The target is the bacterial enamine deaminase RidA. The site considered here consists mostly of loops, including the N-terminal segment, with a stretch of helix alongside.

Target sequence: MADVPGQQTPSYPFSRAMRAGDFVYISGQIGVKADGKLADGFDAQSRQTMDNIVAALKEQGLTTADVVKCTVMIGDMAKWPEFNTIYRSYFKEGQFPARSAFGANGLALGAALEVDCIAYAPLKGKAK

Starting antibody Fv: VH: QVQLVQSGAEVKKPGSSVKVSCKASGYLFTDYYMSWVRQAPGQGLEYLGIIAIFLLLMNYNEKFKGRVTITADKSTSTAYMELSSLRSEDTAVYYCARGDPIYYLLPDNENVWGQGTMVTVSS VL: DVVMTQSPLSLPVTLGQPASISCRSSQSLVDSKGNTDLYWFQQRPGQSPRRLIYKASNRASGVPDRFSGSGSGTDFTLKISRVEAEDVGVYYCMQDREWPHTFGQGTKLEIK

The two are predicted to dock like this:
């Protein structure tokens, strides 16, 4: 298939979200803001990262109540308790998803953390 | 070769709207932020807004909030800026400018500007 | 908004002589990682702006080494070690620490 004149292919080799059956996979989010910058500091990046997860879920008609698994990558694991304080505010008490969390040697843009999540979103009321 | 080519000059009446296009070539359009900046005759530069193309996330200068709409068409590698409710002080050259990549650093991070679009608001 | 104040606003210079332009911000431009979010642009007559210096002191690709930037915090300087005829134009400092990003008022460099 020949390229359309003036059209560019997307360069990032990942989708913002991908459905597989009843599950929706949200690509890893870092704390980038709409104003061209990574949020400044760990707490601000933690909030922006989770806000970006919420925004990606919303594009799929979903909320954090639909999330069943998250993976958390943190540049400095000493910040894990601070992240947890922010993270828990995005979920209803007693309805936390499964989670893996670990240290990472480096993240895009030098981000302090990255989060991906998987949601359960059965099609057209076929939830069993 | 990286290029940003803008639409031609426009003459508009007060109260109307203008939509300026910015067509990108020679680079991965969706990877980058794109900014819109204006310059009134004999005056300095001011930002109107910015868009993260891959994410379609925008931020606007509050001075223009409500009057500026920034959009992008990934299929044509073209960004747009629309300014509504025009008044005489909106007479300016409007520029698009490629910002940084969204998710990575380039060692040679070149800041590329369009040629500018003169918008004249007069009765 | 972060206010960027340049001085002088008009700078006549003899060819071959040094030039110095100062820029002051209304708040610190240093981020939590120690980067300084200050940039210098050149706008030649009839042309679009061109970035000369990024992160206060780094020359952009293709910018001659007679241009240098320095400073930190709130006080910054652009220096041209030996002004050439092609250097005529308006020079702007710009910050991207806070949205909206803002420019100084500009310094018009002219040859005497």

Residues are numbered sequentially along each chain rather than by an antibody scheme. All structures and binding effects are computed predictions, and experiments might show otherwise. The starting Fv, which serves as the first working design, cannot be placed reliably on the target.

## Step 1: heavy 54 and 104

The predicted outcome of heavy Phe54 to Gly and Tyr104 to Asp is a loss of binding. Both mutations remove aromatic surface, from CDR-H2 and CDR-H3 respectively, but without a reliable pose no particular contact can be blamed.

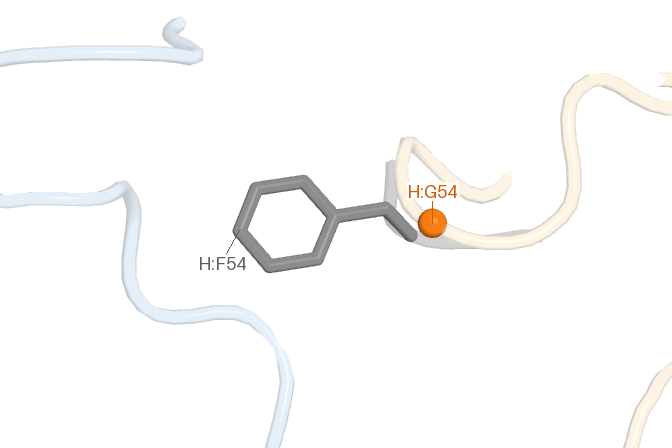
Heavy Phe54 to Gly, with the old binder overlaid on the new pose, the old side chain gray and the new orange; target residues, blue in close-ups, are too distant to appear. In every panel, a dashed line is a polar contact in that particular model; the text goes by what most predictions agree on, which may be fewer bonds.

## Step 2: heavy 29 and 54

Heavy Phe29 to Thr in CDR-H1, together with Phe54 to Ala, has weakened binding as its predicted consequence. A small residue at heavy 54 again accompanies a loss, although the second mutation and an uncertain pose leave the cause open.

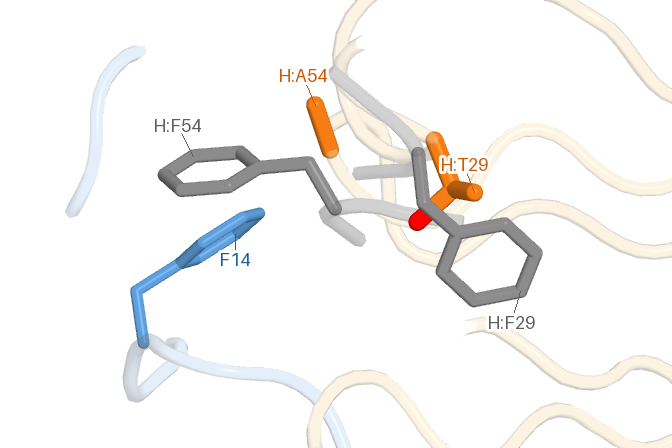
Heavy Phe54 to Ala and Phe29 to Thr with target Phe14, the old binder overlaid on the new pose.

## Step 3: heavy 28 and 29, light 33 and 96

With heavy Leu28 to Thr and Phe29 to Leu, plus light Lys33 to Phe and Asp96 to Tyr, modelled binding goes down. The light mutations trade charges in CDR-L1 and CDR-L3 for aromatic rings, but no dependable interface emerges to explain the decline.

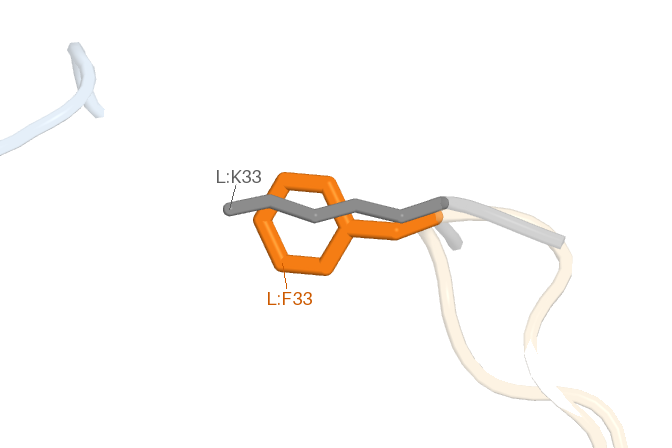
Light Lys33 to Phe, the old binder overlaid on the new pose, with no target residue in range.

## Step 4: heavy 30, light 97

The outcome of heavy Thr30 to Ala and light Arg97 to Asn is a computed loss of binding. CDR-H1 gives up a hydroxyl and CDR-L3 a positive charge, while the pose stays unresolved.

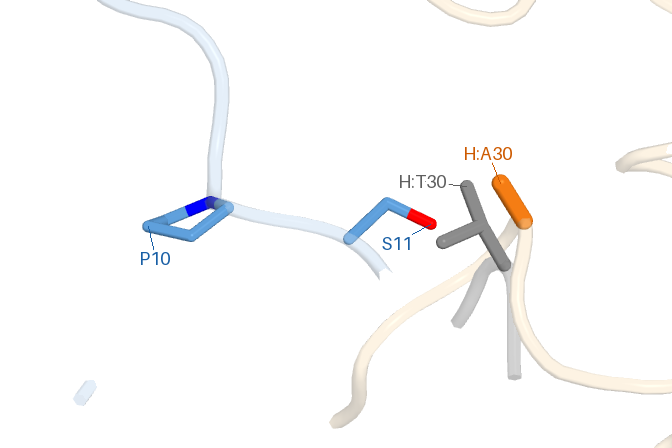
Heavy Thr30 to Ala with target Pro10 and Ser11.

## Step 5: heavy 50 and 59

The expected consequence of heavy Ile50 to His and Asn59 to His is weakened binding. Polar rings enter both ends of CDR-H2, but placement is too uncertain to assign them contacts.

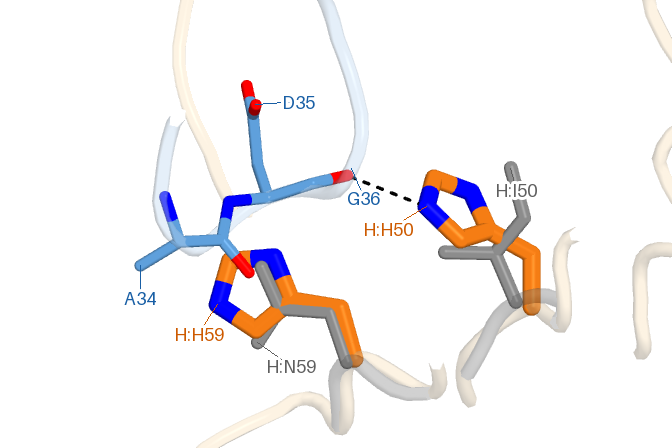
Heavy Ile50 to His and Asn59 to His with target Ala34, Asp35 and Gly36, the old binder overlaid on the new pose.

## Step 6: heavy 31 and 58

If heavy Asp31 to His and Met58 to Phe are made, predicted binding goes down. CDR-H1 loses an acid and CDR-H2 gains a ring, again without an interpretable pose. The starting Fv remains the working design.

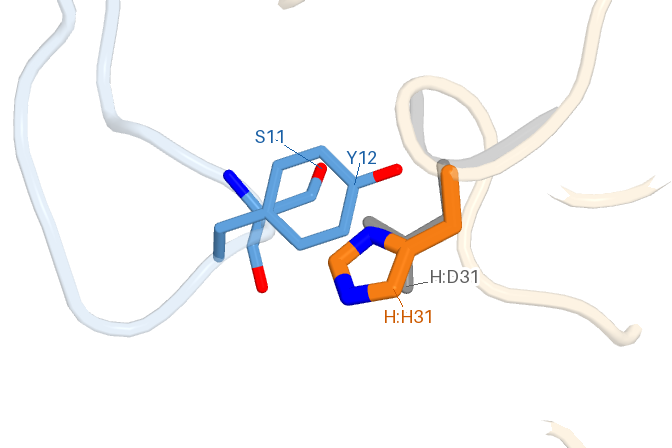
Heavy Asp31 to His with target Ser11 and Tyr12.

## Step 7: heavy 33, 56, 100 and 107

The outcome of heavy Tyr33 to Ala, Leu56 to His, Asp100 to Arg and Pro107 to Asp is a large predicted gain in binding. The Fv now adopts a defined pose. Heavy Ala33 rests against target Asp35, heavy His56 against target Glu59 in the helix, and heavy Arg100 along target Asp35, Gly36 and Lys37. Heavy Asp107 makes no lasting contact.

The small alanine may make room for the target loop. Replacing heavy Asp100 may also relieve repulsion from target Asp35, although the arginine lies near the similarly charged target Lys37. No mutation is isolated, and all four enter the working design.

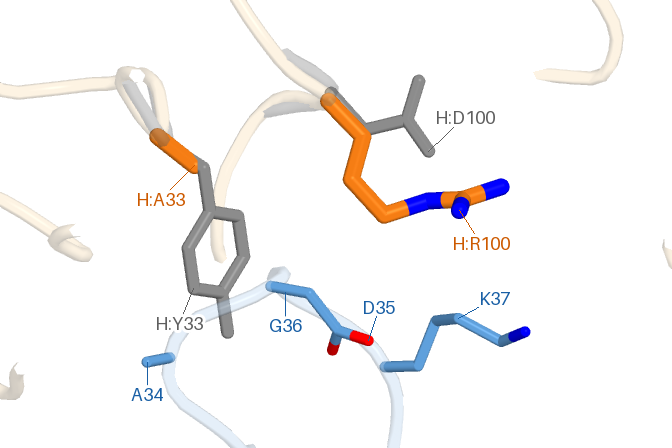
Heavy Tyr33 to Ala and Asp100 to Arg with target Ala34 through Lys37, the old binder overlaid on the new pose.

## Step 8: heavy 57, 103 and 104, light 101

Heavy Leu57 to Phe, Tyr103 to Ile and Tyr104 to Phe, with light His101 to Leu, result in greatly weakened binding in the model. The defined pose is lost.

Beforehand, heavy Leu57 touches target Lys33 and Ala34, and heavy Tyr103 lies against target Tyr12, Phe14, Ile30 and Val32. Hydrogen bonds join heavy Tyr104 to target Ser11 and light His101 to target Asp35. Phenylalanine and leucine side chains cannot supply those bonds, which plausibly contributes.

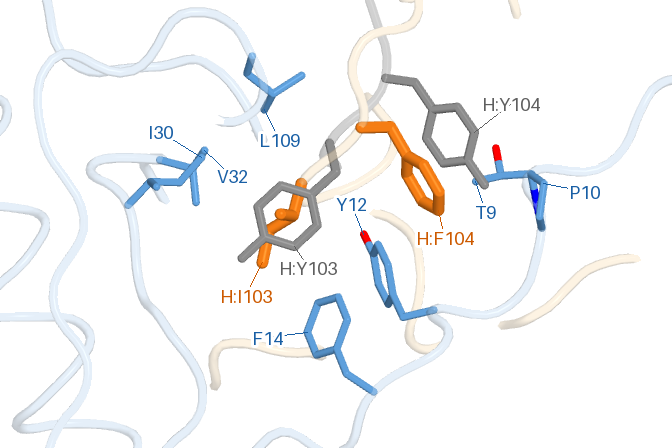
Heavy Tyr103 to Ile and Tyr104 to Phe with target residues including Tyr12, Phe14, Ile30 and Val32.

## Step 9: heavy 55 and 100

With heavy Leu55 to Phe and Arg100 to Trp, computed binding goes down sharply. Heavy Phe55 keeps the backbone hydrogen bond to target Arg16 and the contact with target Val32, but loses leucine's packing against that arginine. Heavy Trp100 only grazes target Asp35, whereas arginine follows the loop through target Lys37. Rigid rings may fit poorly at either or both positions.

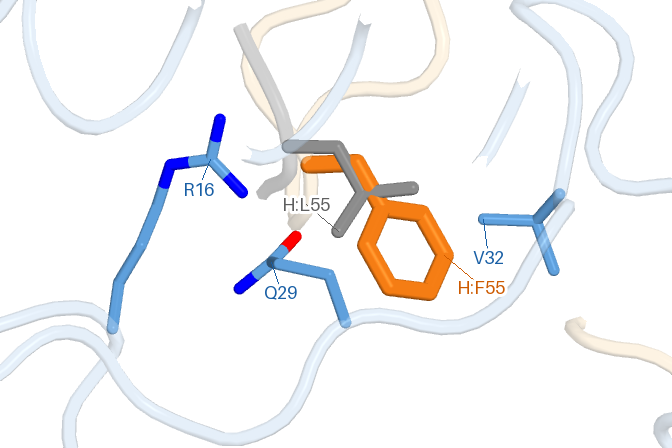
Heavy Leu55 to Phe with target Arg16, Gln29 and Val32.

## Step 10: heavy 52 and 55

The modelled outcome of heavy Ala52 to Ser and Leu55 to Thr is a loss of binding. Heavy Ser52 still touches target Ala34, but the hydrogen bond between their backbones disappears. The shorter heavy Thr55 holds target Arg16 and no longer reaches target Val32. Either loss could loosen CDR-H2.

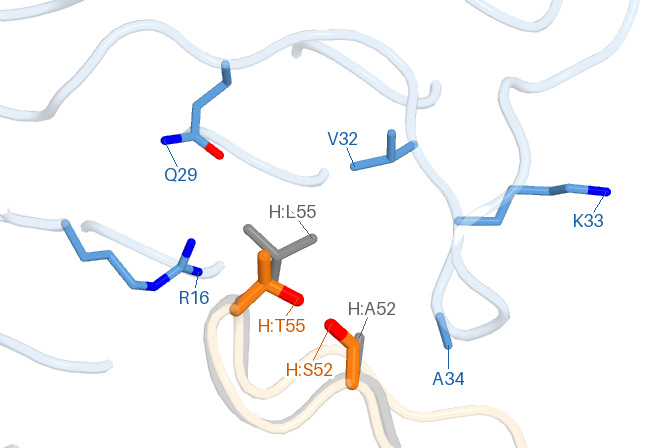
Heavy Leu55 to Thr and Ala52 to Ser with target residues including Arg16, Val32 and Ala34.

## Step 11: heavy 28, 55, 58 and 103

The predicted consequence of heavy Leu28 to Thr, Leu55 to Phe, Met58 to Thr and Tyr103 to Phe is much weaker binding. Heavy Thr28 replaces glancing contacts with a hydrogen bond to the target Thr9 backbone, heavy Phe55 adds target Gln29, and heavy 58 stays peripheral.

Heavy Phe103 keeps target Tyr12 and Phe14 but exchanges Ile30 and Val32 for Leu109. Target Tyr12 also loses packing from heavy Phe54 and a backbone hydrogen bond from heavy Ile102. Disturbance of this hydrophobic patch may outweigh the additions. The working design is still that of step 7.

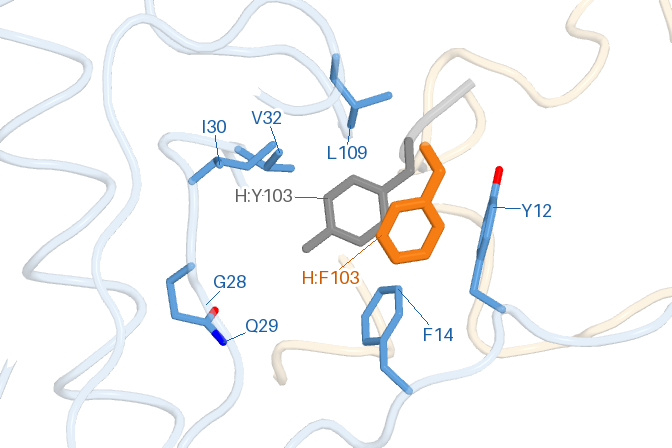
Heavy Tyr103 to Phe with target residues including Tyr12, Phe14, Ile30, Val32 and Leu109.

## Step 12: heavy 26 and 31

If heavy Gly26 to Leu and Asp31 to Glu are made, predicted binding goes up. Heavy Leu26 brushes target Gln8, where glycine has no stable contact. Heavy Glu31 retains the hydrogen bond to target Ser11 and contact with target Tyr12, adding packing against the serine and a bond to the tyrosine backbone.

Its longer reach may explain the gain, even as heavy Arg100 loses its packing against target Asp35. Both mutations are carried forward.

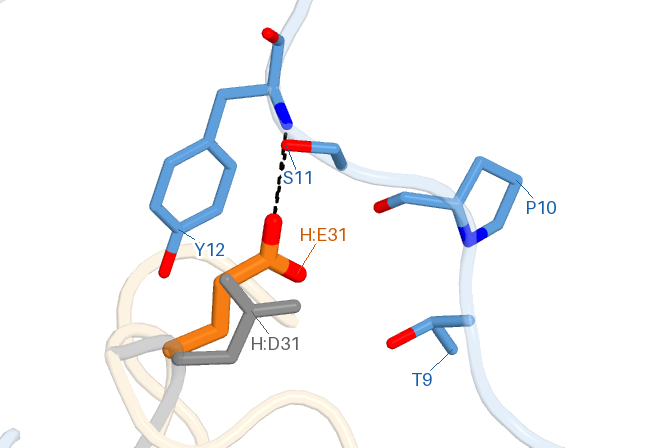
Heavy Asp31 to Glu with target Thr9 through Tyr12.

## Step 13: heavy 26, 28 and 31, light 60

The outcome of heavy Leu26 to Gly, Leu28 to Thr and Glu31 to Asn, with light Ala60 to Asp, is no real change in predicted binding. Heavy Asn31 gives up target Ser11 but hydrogen-bonds to target Thr9, Pro10 and Tyr12. Heavy Thr28 trades a backbone bond to target Gln8 for a bond to the target Thr9 backbone.

Heavy 26 remains marginal, and light 60 has no steady partner. The exchanges may cancel, and the working design is unchanged.

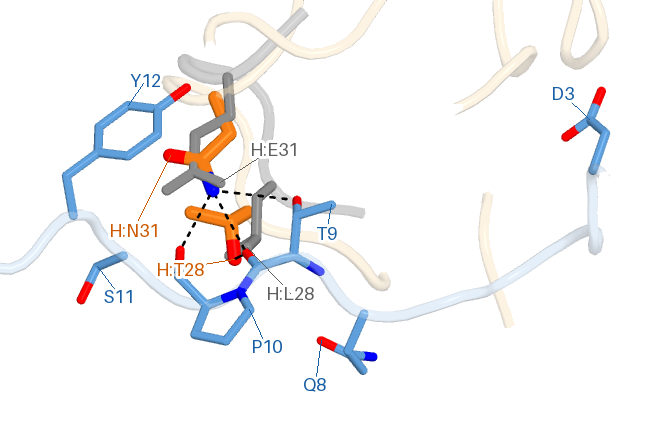
Heavy Glu31 to Asn and Leu28 to Thr with target Asp3 and Gln8 through Tyr12.

## Step 14: heavy 31, 56 and 103, light 96

Heavy Glu31 to Asp, His56 to Gly and Tyr103 to Phe, with light Asp96 to Thr, are expected to weaken binding greatly. Heavy Asp31 loses the bond to the target Tyr12 backbone, heavy Gly56 scarcely reaches target Glu59, and heavy Phe103 again lets go of target Ile30. Light Thr96 hydrogen-bonds to target Lys37 but, being neutral, cannot keep the salt bridge. Any of these losses may contribute.

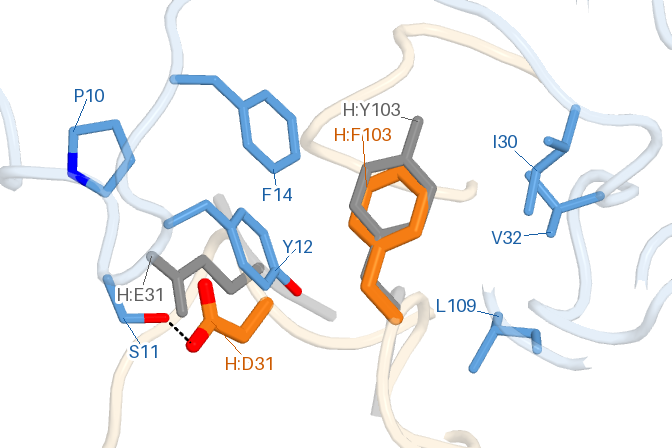
Heavy Tyr103 to Phe and Glu31 to Asp with target residues including Ser11, Tyr12, Phe14 and Ile30.

## Step 15: heavy 31 and 108

With heavy Glu31 to Asn and Asp108 to Leu, computed binding goes up. Heavy Asn31 again leaves target Ser11 for hydrogen bonds to target Thr9, Pro10 and Tyr12. Heavy Leu108 lies against target Asp3 and Val4, whereas aspartate has no steady contact. Heavy Tyr32 also gains a hydrogen bond to target Thr9, and the heavy Phe54 backbone one to target Arg16.

Leucine plausibly helps by offering nonpolar surface and removing an acid near target Asp3. Heavy Asn31 also appears in the neutral step 13, but among different mutations, so credit cannot be apportioned. Both mutations join the working design.

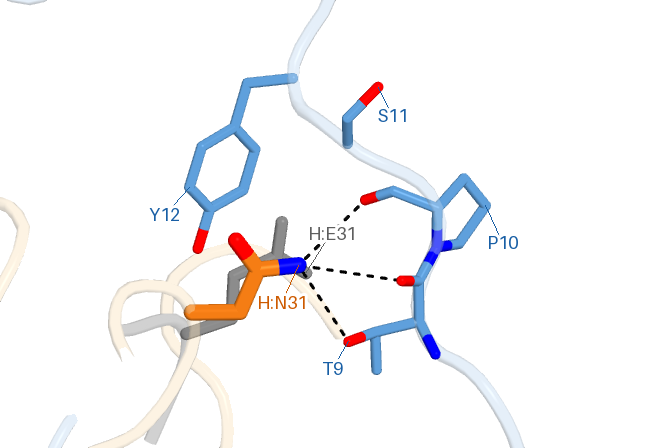
Heavy Glu31 to Asn with target Thr9, Pro10, Ser11 and Tyr12.

## Step 16: heavy 51, 54 and 104, light 54

The outcome of heavy Ile51 to Val, Phe54 to Met and Tyr104 to Asp, with light Tyr54 to Phe, is a large predicted loss of binding. Heavy 51 stays at the fringe of target Ala34. Heavy Met54 loses packing against target Phe14 and Arg16, while heavy Asp104 keeps target Thr9 but loses Pro10 and Tyr12.

Light Phe54, in the framework, releases target Asp3, as do heavy Leu108 and Asn111. Reduced aromatic packing and a looser hold on the N-terminus are both plausible causes, and the mutations are not kept.

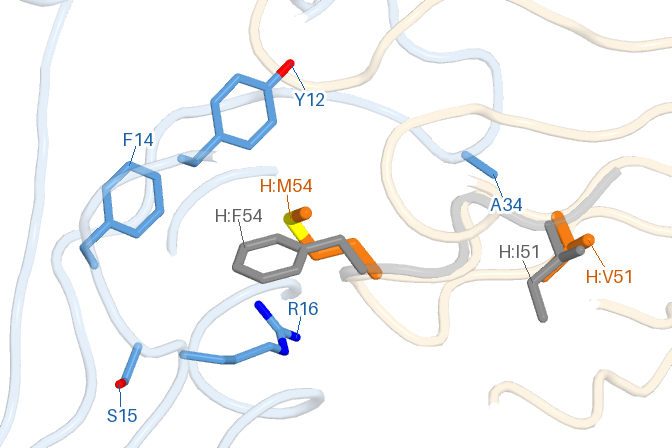
Heavy Phe54 to Met and Ile51 to Val with target residues including Tyr12, Phe14, Arg16 and Ala34.

## The resulting design and the target's preferences

The step 15 design ranks highest, with predicted binding far above the start and a confidently modelled interface. It carries heavy Gly26 to Leu, Asp31 to Asn, Tyr33 to Ala, Leu56 to His, Asp100 to Arg, Pro107 to Asp and Asp108 to Leu, with the light chain unchanged.

Final sequence: VH: QVQLVQSGAEVKKPGSSVKVSCKASLYLFTNYAMSWVRQAPGQGLEYLGIIAIFLHLMNYNEKFKGRVTITADKSTSTAYMELSSLRSEDTAVYYCARGRPIYYLLDLNENVWGQGTMVTVSS VL: DVVMTQSPLSLPVTLGQPASISCRSSQSLVDSKGNTDLYWFQQRPGQSPRRLIYKASNRASGVPDRFSGSGSGTDFTLKISRVEAEDVGVYYCMQDREWPHTFGQGTKLEIK

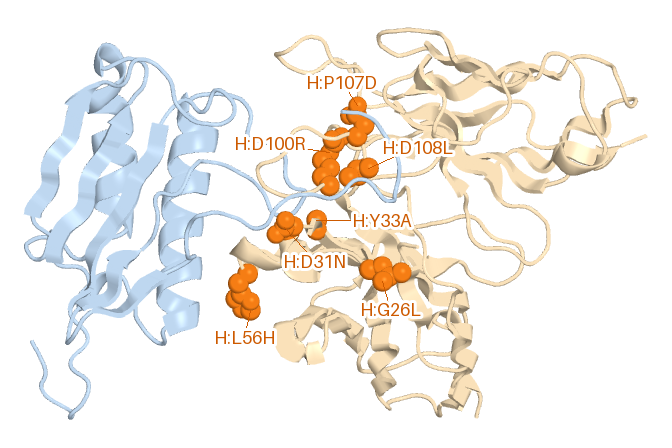
The final complex, with the target pale blue, the binder pale orange and side chains that differ from the start as orange spheres.

Because every step combines mutations, preferences at single positions are inferences. The predictions favor aromatic residues around target Tyr12 and Phe14, namely heavy Phe54, Tyr103 and Tyr104, with heavy Leu55 spanning target Arg16 and Val32. Along the N-terminal segment, they favor a hydrogen-bonding Asn or Glu at heavy 31, and heavy Leu108 and light Tyr54 beside target Asp3.

The target loop from Ala34 to Asp40 appears to suit small residues at heavy 33 and 52, Arg at heavy 100 and a hydrogen-bonding His at light 101. Complementary charges pair light Asp37 and Asp96 with target Lys37, and light Arg97 with target Asp40. On the helix, heavy His56 and Lys74 meet target Glu59.

The predictions disfavor combinations that remove the interface aromatics or their hydroxyls, replace heavy Leu55 with Phe or Thr, put Trp at heavy 100, or neutralize light Asp96.